A binder for a surface that mixes greasy side chains with polar and charged ones has a chemical problem to solve. It must cover the nonpolar atoms closely, while leaving each polar group either a partner or a way out to water. The DUF4145 domain-containing protein from Desulfovibrionaceae offered such a site, built mostly from helices, with valines and isoleucines lying among serines and charged residues.

The target sequence: MDDFDSKRASEVFLECSDLLSGKSDREIAIIGVAYIEDILTNMLEARIVPGSIDLKREDSFSFKVNLARAVGLLRKTAYDSLKNISHIRNKFAHDYSKKNLDDEKISSRIDVIFQLNKEIFEAVKNVAEESISEEYKEELDALLKNKTYRMRIVIACAAAGLSGALPSVEQLEEPQEVLDSYH

The starting design, a 67-residue minibinder: EEEEEEEEEDEEEREKKKEEVLKTMAEIFQKIDKTLKQGKSPKNPKKLIELLRELGVAIAKYFMLNW

Predicted structure:
Amino acid sequence: MDDFDSKRASEVFLECSDLLSGKSDREIAIIGVAYIEDILTNMLEARIVPGSIDLKREDSFSFKVNLARAVGLLRKTAYDSLKNISHIRNKFAHDYSKKNLDDEKISSRIDVIFQLNKEIFEAVKNVAEESISEEYKEELDALLKNKTYRMRIVIACAAAGLSGALPSVEQLEEPQEVLDSYH
Amino acid sequence: EEEEEEEEEDEEEREKKKEEVLKTMAEIFQKIDKTLKQGKSPKNPKKLIELLRELGVAIAKYFMLNW
Repeated sequence: MDDFDSKRASEVFLECSDLLSGKSDREIAIIGVAYIEDILTNMLEARIVPGSIDLKREDSFSFKVNLARAVGLLRKTAYDSLKNISHIRNKFAHDYSKKNLDDEKISSRIDVIFQLNKEIFEAVKNVAEESISEEYKEELDALLKNKTYRMRIVIACAAAGLSGALPSVEQLEEPQEVLDSYH
Repeated sequence: EEEEEEEEEDEEEREKKKEEVLKTMAEIFQKIDKTLKQGKSPKNPKKLIELLRELGVAIAKYFMLNW
């Protein structure tokens, strides 16, 4: 728990934010998931019994998110956030319609992700409002209402969190042979 | 008993770290505000960019303490 790598998490946050800067909603979803998946795969490899599952060949992002939750790597808020991100990416990957950028189902899932992380976003908003002059508060409010900006932050924070938590991941143990003798 | 006290101390330490990060975040916002009040002059773009990077780092730390 105290082994969280805050320096690495900060580096990943900045790198991911740069990668997603200036990208469309579609690109953010597709690139962001690919970026998170690489990190999540490393976390799972550090967690699961060595050699038990070949995560590179057989496993989708959604499966990796489910497995990470099942083996105790993700708190429920993190799990629910990643599942919603996965659904958004899948929608963009299978539907090339221009209406999908304004699709109510995608917008609704972005709202769910924001609501799941509401405490964090409210804390940031409160500190900002206490610290900046009144003349900039409208611009801040507009940025925090921007769904693309929210999505970029959540993706970058997910990547940072997984990367920062990686050194504290404890490998699961092989079952003991004594237990196998009680068939 | 001992395990419950250690869990309460760990939780208290985590909340203390959250408060420290929020204070850092407030300081960065105040610097950004002062920089913006100097106008949108080209003389300030590098300072503003560096402050935005520092803000991103502080937000990431706060996220990690909650996730």

The binder met the target with two helices and a short tail. Its first helix ran along target residues V124 to Y136, its second touched S10, I120 and G161, and its last residue, W67, lay against the target's A78, S81 and A158. Each design below made one replacement in the template, meaning the best binder found up to that point. All structures and effects on binding were computed, and none has been tested by experiment.

Our model suggested that F29Y hindered recognition of the target. In the binder's first helix, F29 rested against the target's V127, A128, S131 and I132, and tyrosine kept the same neighbors. Its added hydroxyl found no hydrogen bond in this largely nonpolar patch, so it may have given up water for nothing. The binder's E13 also came near the target's D2, a pairing of like charges that could have added to the cost. F29 stayed.

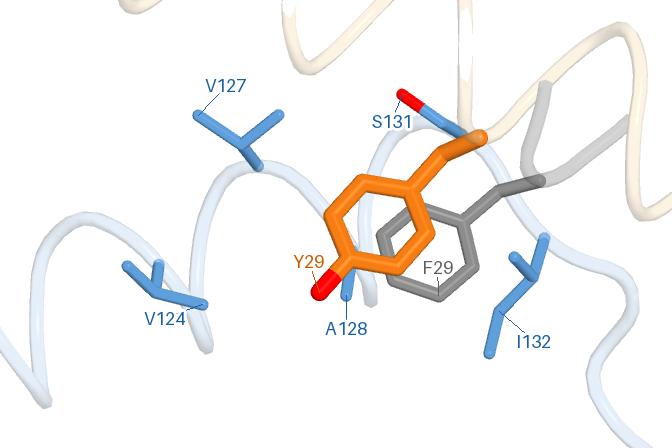
F29Y beside target residues V124, V127, A128, S131 and I132, with the old side chain in gray, the new one in orange and the target's residues in blue. Throughout, dashed lines are the polar contacts of just the one model drawn; the description keeps to bonds found in a majority of the models.

Predicted affinity for the L36I variant went down. Near the end of the first helix, leucine and isoleucine both leaned on the target's Y136, so the contacts did not explain the loss. Isoleucine branches closer to the backbone and is somewhat less at home in a helix, which may have mattered. The template kept its leucine.

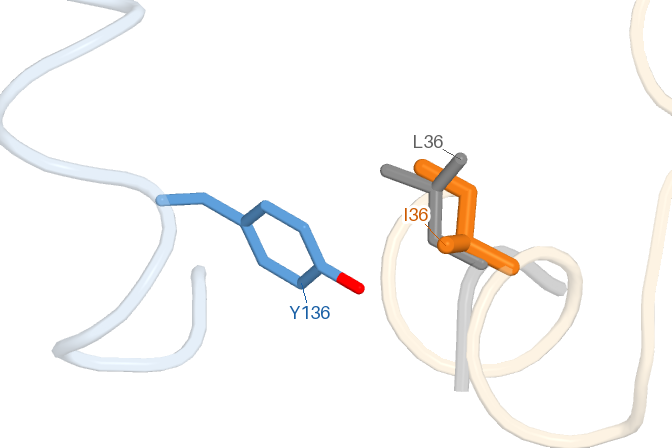
L36I next to the target's Y136, with the old binder overlaid on the new pose.

The D10E variant showed unchanged binding in the model. Position 10 sat in the acidic opening stretch of the first helix, where neither residue made lasting contact with the target. A new contact elsewhere, between the binder's M64 and the target's M1, brought no evident benefit, and D10 was retained.

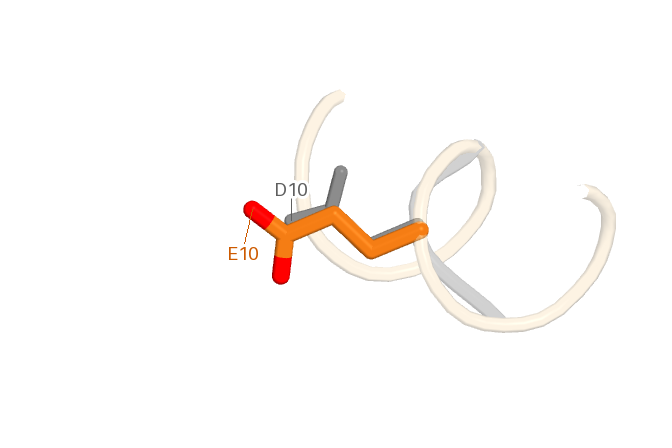
D10E, with the old binder overlaid on the new pose and no target residue near enough to draw.

The binder bearing I49R was predicted to stick to the target better than the template. I49, in the second helix, had no stable partner on the target, whereas arginine formed a salt bridge with the target's D18. A long, positively charged side chain can reach a carboxylate that a short hydrocarbon has no way to engage, and this probably accounted for the gain. The I49R design became the template.

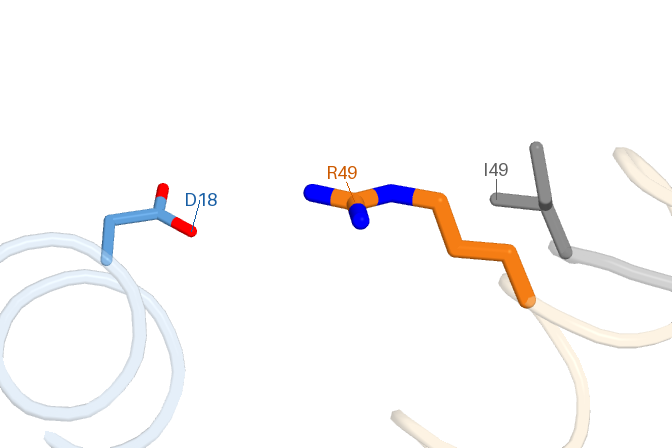
I49R and the target's D18.

Modeling indicated that K61R did not affect recognition. K61, farther along the second helix, lay against the target's F4 and donated a hydrogen bond to S6. Arginine kept the F4 contact but traded the hydrogen bond for a salt bridge with the target's D2. One polar interaction seemed to be worth about as much as the other, and lysine stayed.

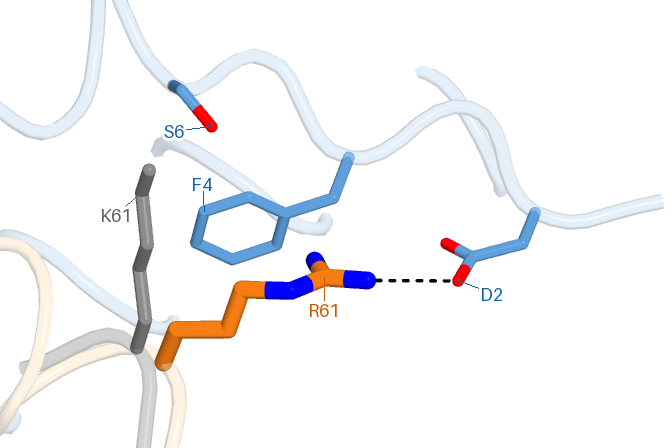
K61R with the target's D2, F4 and S6.

Computed affinity for the M64S variant stayed about the same. Near the end of the second helix, M64 touched the target's F4, G161 and L162, of which the much smaller serine reached only G161. Meanwhile, the binder's F63 picked up a contact with the target's V154. Either that made up the difference or methionine's extra reach had contributed little. M64 remained in the template.

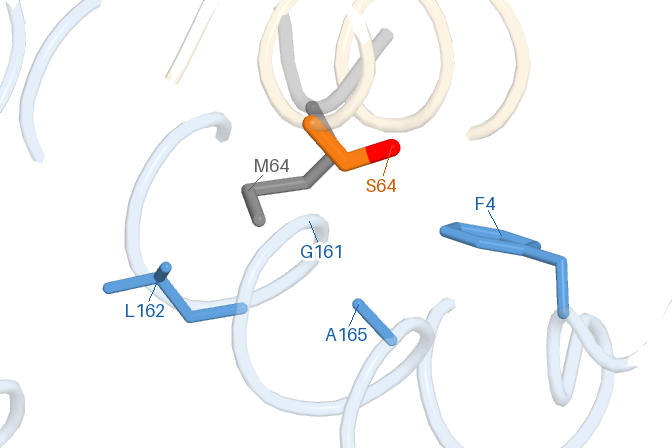
M64S among the target's F4, G161, L162 and A165.

The R53K variant showed essentially the same predicted binding as the template. In the second helix, R53 lay against the target's L14, and so did lysine, while the binder's V57 gained a contact with the target's S6. Both basic residues carry their charge on a hydrocarbon stalk, and either stalk could apparently cover a leucine. The replacement was not kept.

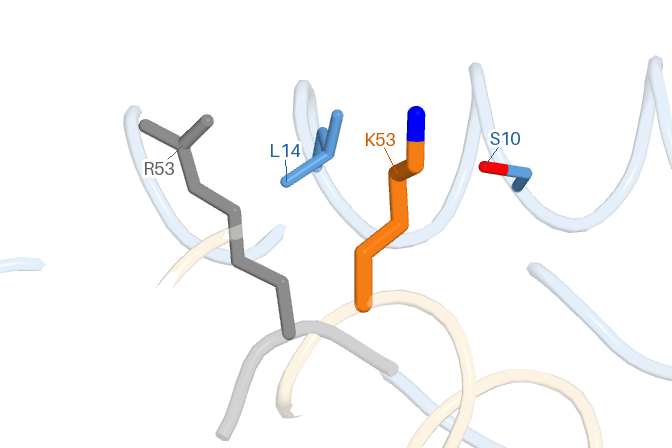
R53K near the target's S10 and L14.

With K37H, the binder was expected to hold the target about as well as the template did. K37, at the far end of the first helix, made a hydrogen bond to the target's S133. Histidine bonded to the target's E135 instead and settled against E135 and Y136. This edge of the site appeared to accept more than one polar arrangement, and K37 stayed.

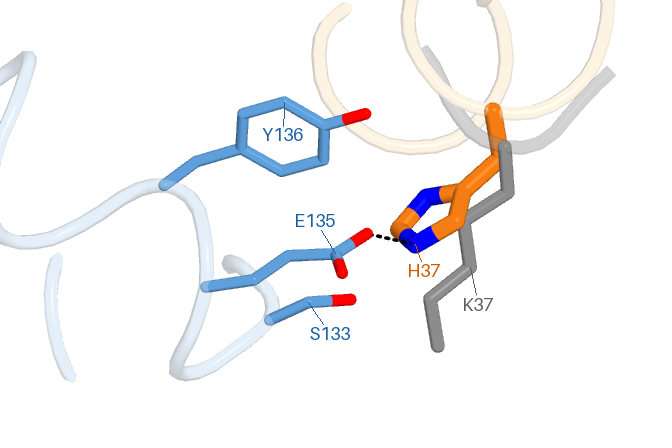
K37H with the target's S133, E135 and Y136.

Our model suggested that N66I enhanced recognition of the target. At the end of the second helix, N66 had touched the target's I120 without making a hydrogen bond to the target. Isoleucine lay against T77 and E119, both of which offer carbon atoms as well as polar groups. The surroundings shifted too: the binder's K18 formed a salt bridge with the target's E119, Y62 made a hydrogen bond to that same glutamate, and R53 met the target's S10, while F63 lost touch with the target's F121. The gain plausibly came from both the nonpolar side chain and the new pairing around E119. N66I joined I49R in the template.

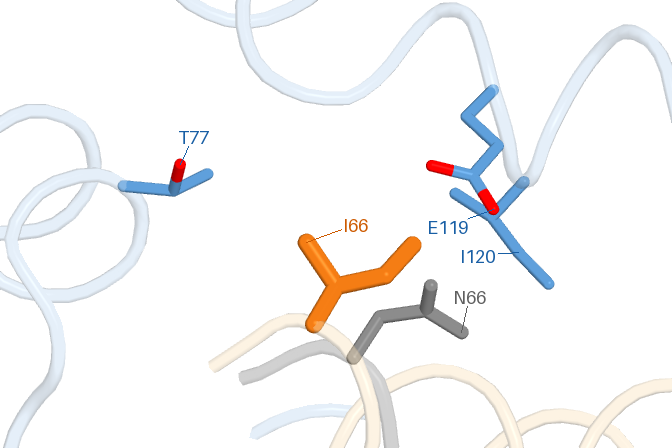
N66I beside the target's T77, E119 and I120.

Predicted affinity for the E7D variant held steady. This replacement shortened a side chain near the start of the first helix and preserved its charge, and neither version engaged the target consistently. The binder's K17 did come into contact with the target's M1, to no apparent advantage. E7 was left in place.

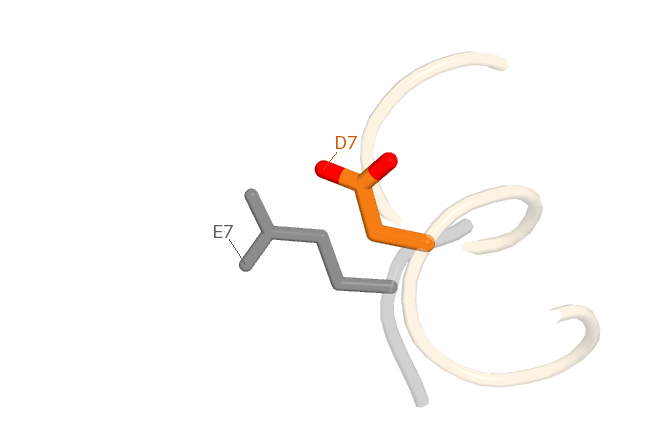
E7D, with no target residue close enough to be shown.

The K61R variant, made this time on the template carrying I49R/N66I, showed unchanged binding in the model. Arginine again kept the contact with the target's F4 and gave up lysine's hydrogen bond to S6, but now no salt bridge took its place. That suggested the hydrogen bond had been worth little, and the template was left as it was.

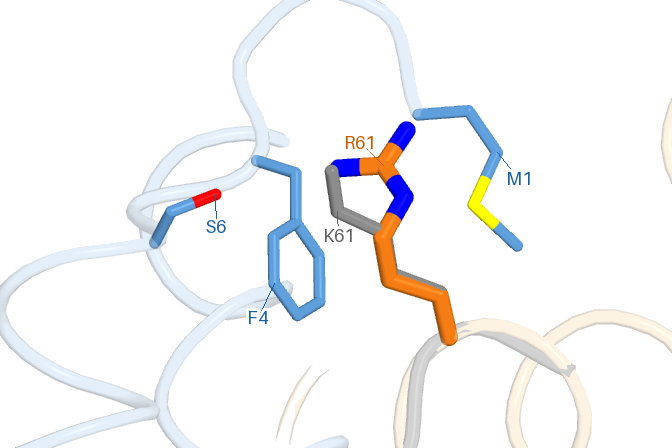
K61R with the target's M1, F4 and S6.

The binder bearing F63M was predicted to grip the target more tightly than the template. From the second helix, F63 pressed into a nonpolar patch formed by the target's I120, V154, C157 and A158. Methionine kept I120, C157 and A158 but not V154, and in the other helix the binder's D33 gained a contact with the target's S133. Touching more residues was evidently no guarantee of a better fit. A flexible chain may have followed this surface more comfortably than a rigid ring, though the contacts alone could not establish that. The template now carried I49R/N66I/F63M.

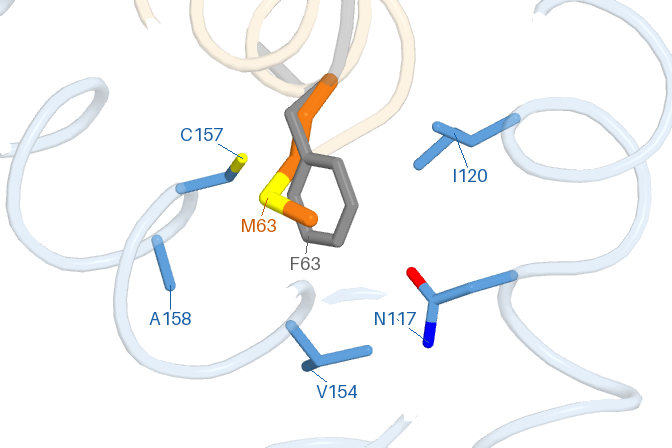
F63M among the target's N117, I120, V154, C157 and A158.

According to the model, R14Y weakened recognition. R14, in the first helix, lay against the target's R75, an apparently awkward meeting of positive charges. Tyrosine removed the repulsion, but it also lost the contact and only grazed the target's E119. Arginines can stack their flat ends against each other despite their charge, so the original contact may have been worth more than it cost. R14 stayed.

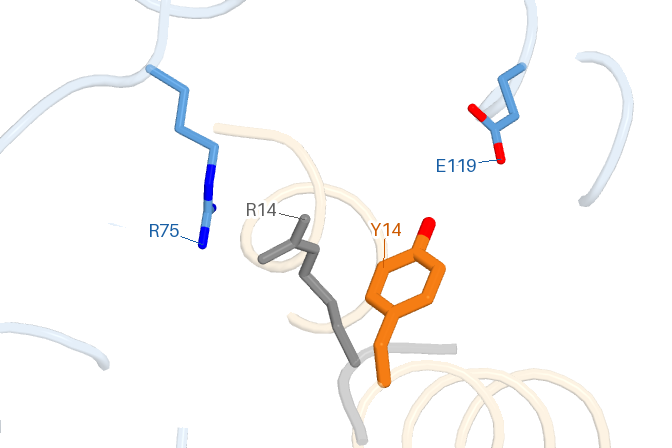
R14Y with the target's R75 and E119.

Computed affinity for K61R, now on the template containing M63, stayed about level. Here lysine touched only the target's F4, and arginine touched M1 as well. Across these templates, the F4 contact persisted while the other partners came and went with no clear effect. Lysine was again retained.

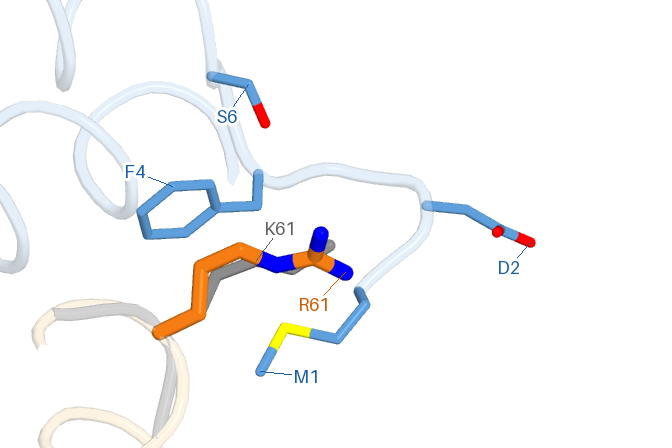
K61R near the target's M1, D2, F4 and S6.

The A26K variant showed no real change in predicted binding. In the first helix, A26 only brushed the target's V127 and S131. Lysine made fuller contact with V127, and the binder's M63 reached the target's V154. In exchange, the binder's Q30 and D33 lost their close fit against the target's S131 and S133, and R49 lost its salt bridge to D18. Gains and losses may have canceled, which also suggested that the salt bridge was not indispensable. A26 was kept.

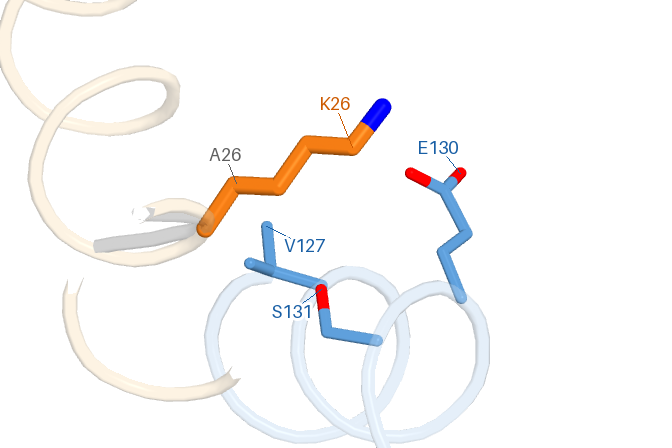
A26K beside the target's V127, E130 and S131.

The binder bearing W67I was predicted to stick far worse than the template. The terminal tryptophan had nestled among the target's A78, S81, L82, V154 and A158, with a hydrogen bond to N117 and a backbone-to-backbone hydrogen bond with R75. With isoleucine, the model could not place the binder reliably, so there were no trustworthy new contacts to compare. Tryptophan offers a broad nonpolar face and a ring NH, and isoleucine supplies neither. W67 probably served as an anchor, although this replacement could not separate the value of its size from that of its hydrogen bonding. It stayed in the template.

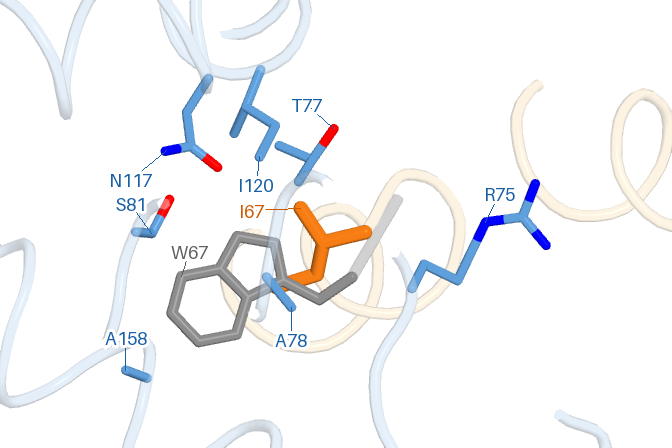
W67I with the target's R75, T77, A78, S81, N117, I120 and A158.

Our model suggested that Q30K left recognition unaffected. In the first helix, Q30 rested against the target's S131, and lysine did the same. Both are long and polar, and the added charge found no partner, which might explain the tie. The replacement was not adopted.

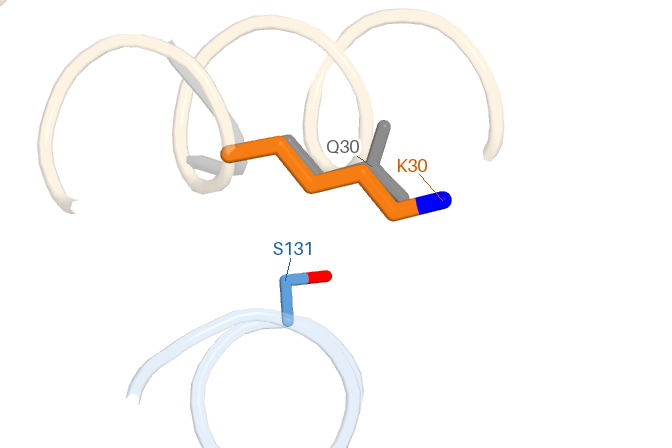
Q30K next to the target's S131.

The best design overall carried I49R/F63M/N66I. Its predicted binding was far better than that of the starting design, and its interface was modeled with confidence.

Its sequence: EEEEEEEEEDEEEREKKKEEVLKTMAEIFQKIDKTLKQGKSPKNPKKLRELLRELGVAIAKYMMLIW

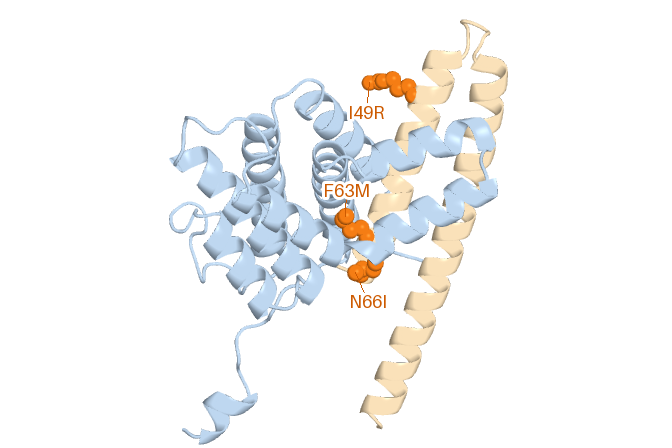
The whole final complex, with the target in pale blue, the binder in pale orange and the side chains that differ from the start as orange spheres.

For this target, the predictions favored a snug nonpolar fit around the binder's C-terminal end. That meant tryptophan at 67, lying among the target's A78, S81, L82 and A158 and bonded to N117, along with flexible methionine at 63 against I120 and C157, and isoleucine at 66 by T77 and E119. On the first helix, they favored phenylalanine at 29 over the target's V127 and I132, and leucine at 36 against Y136. The binder's L22, D33, I59 and Y62 also belonged to the modeled interface, but were never varied.

Around that core, the predictions favored arginine at 49, within reach of the target's D18, and keeping arginine at 14 despite the neighboring target R75. Binder positions 7, 10, 26, 30, 37, 53, 61 and 64 tolerated the replacements tried without gaining from them. The changes to avoid, by these estimates, were an unpaired hydroxyl at 29, isoleucine's early branch at 36, tyrosine at 14 and, above all, giving up the tryptophan at 67 for a smaller aliphatic side chain.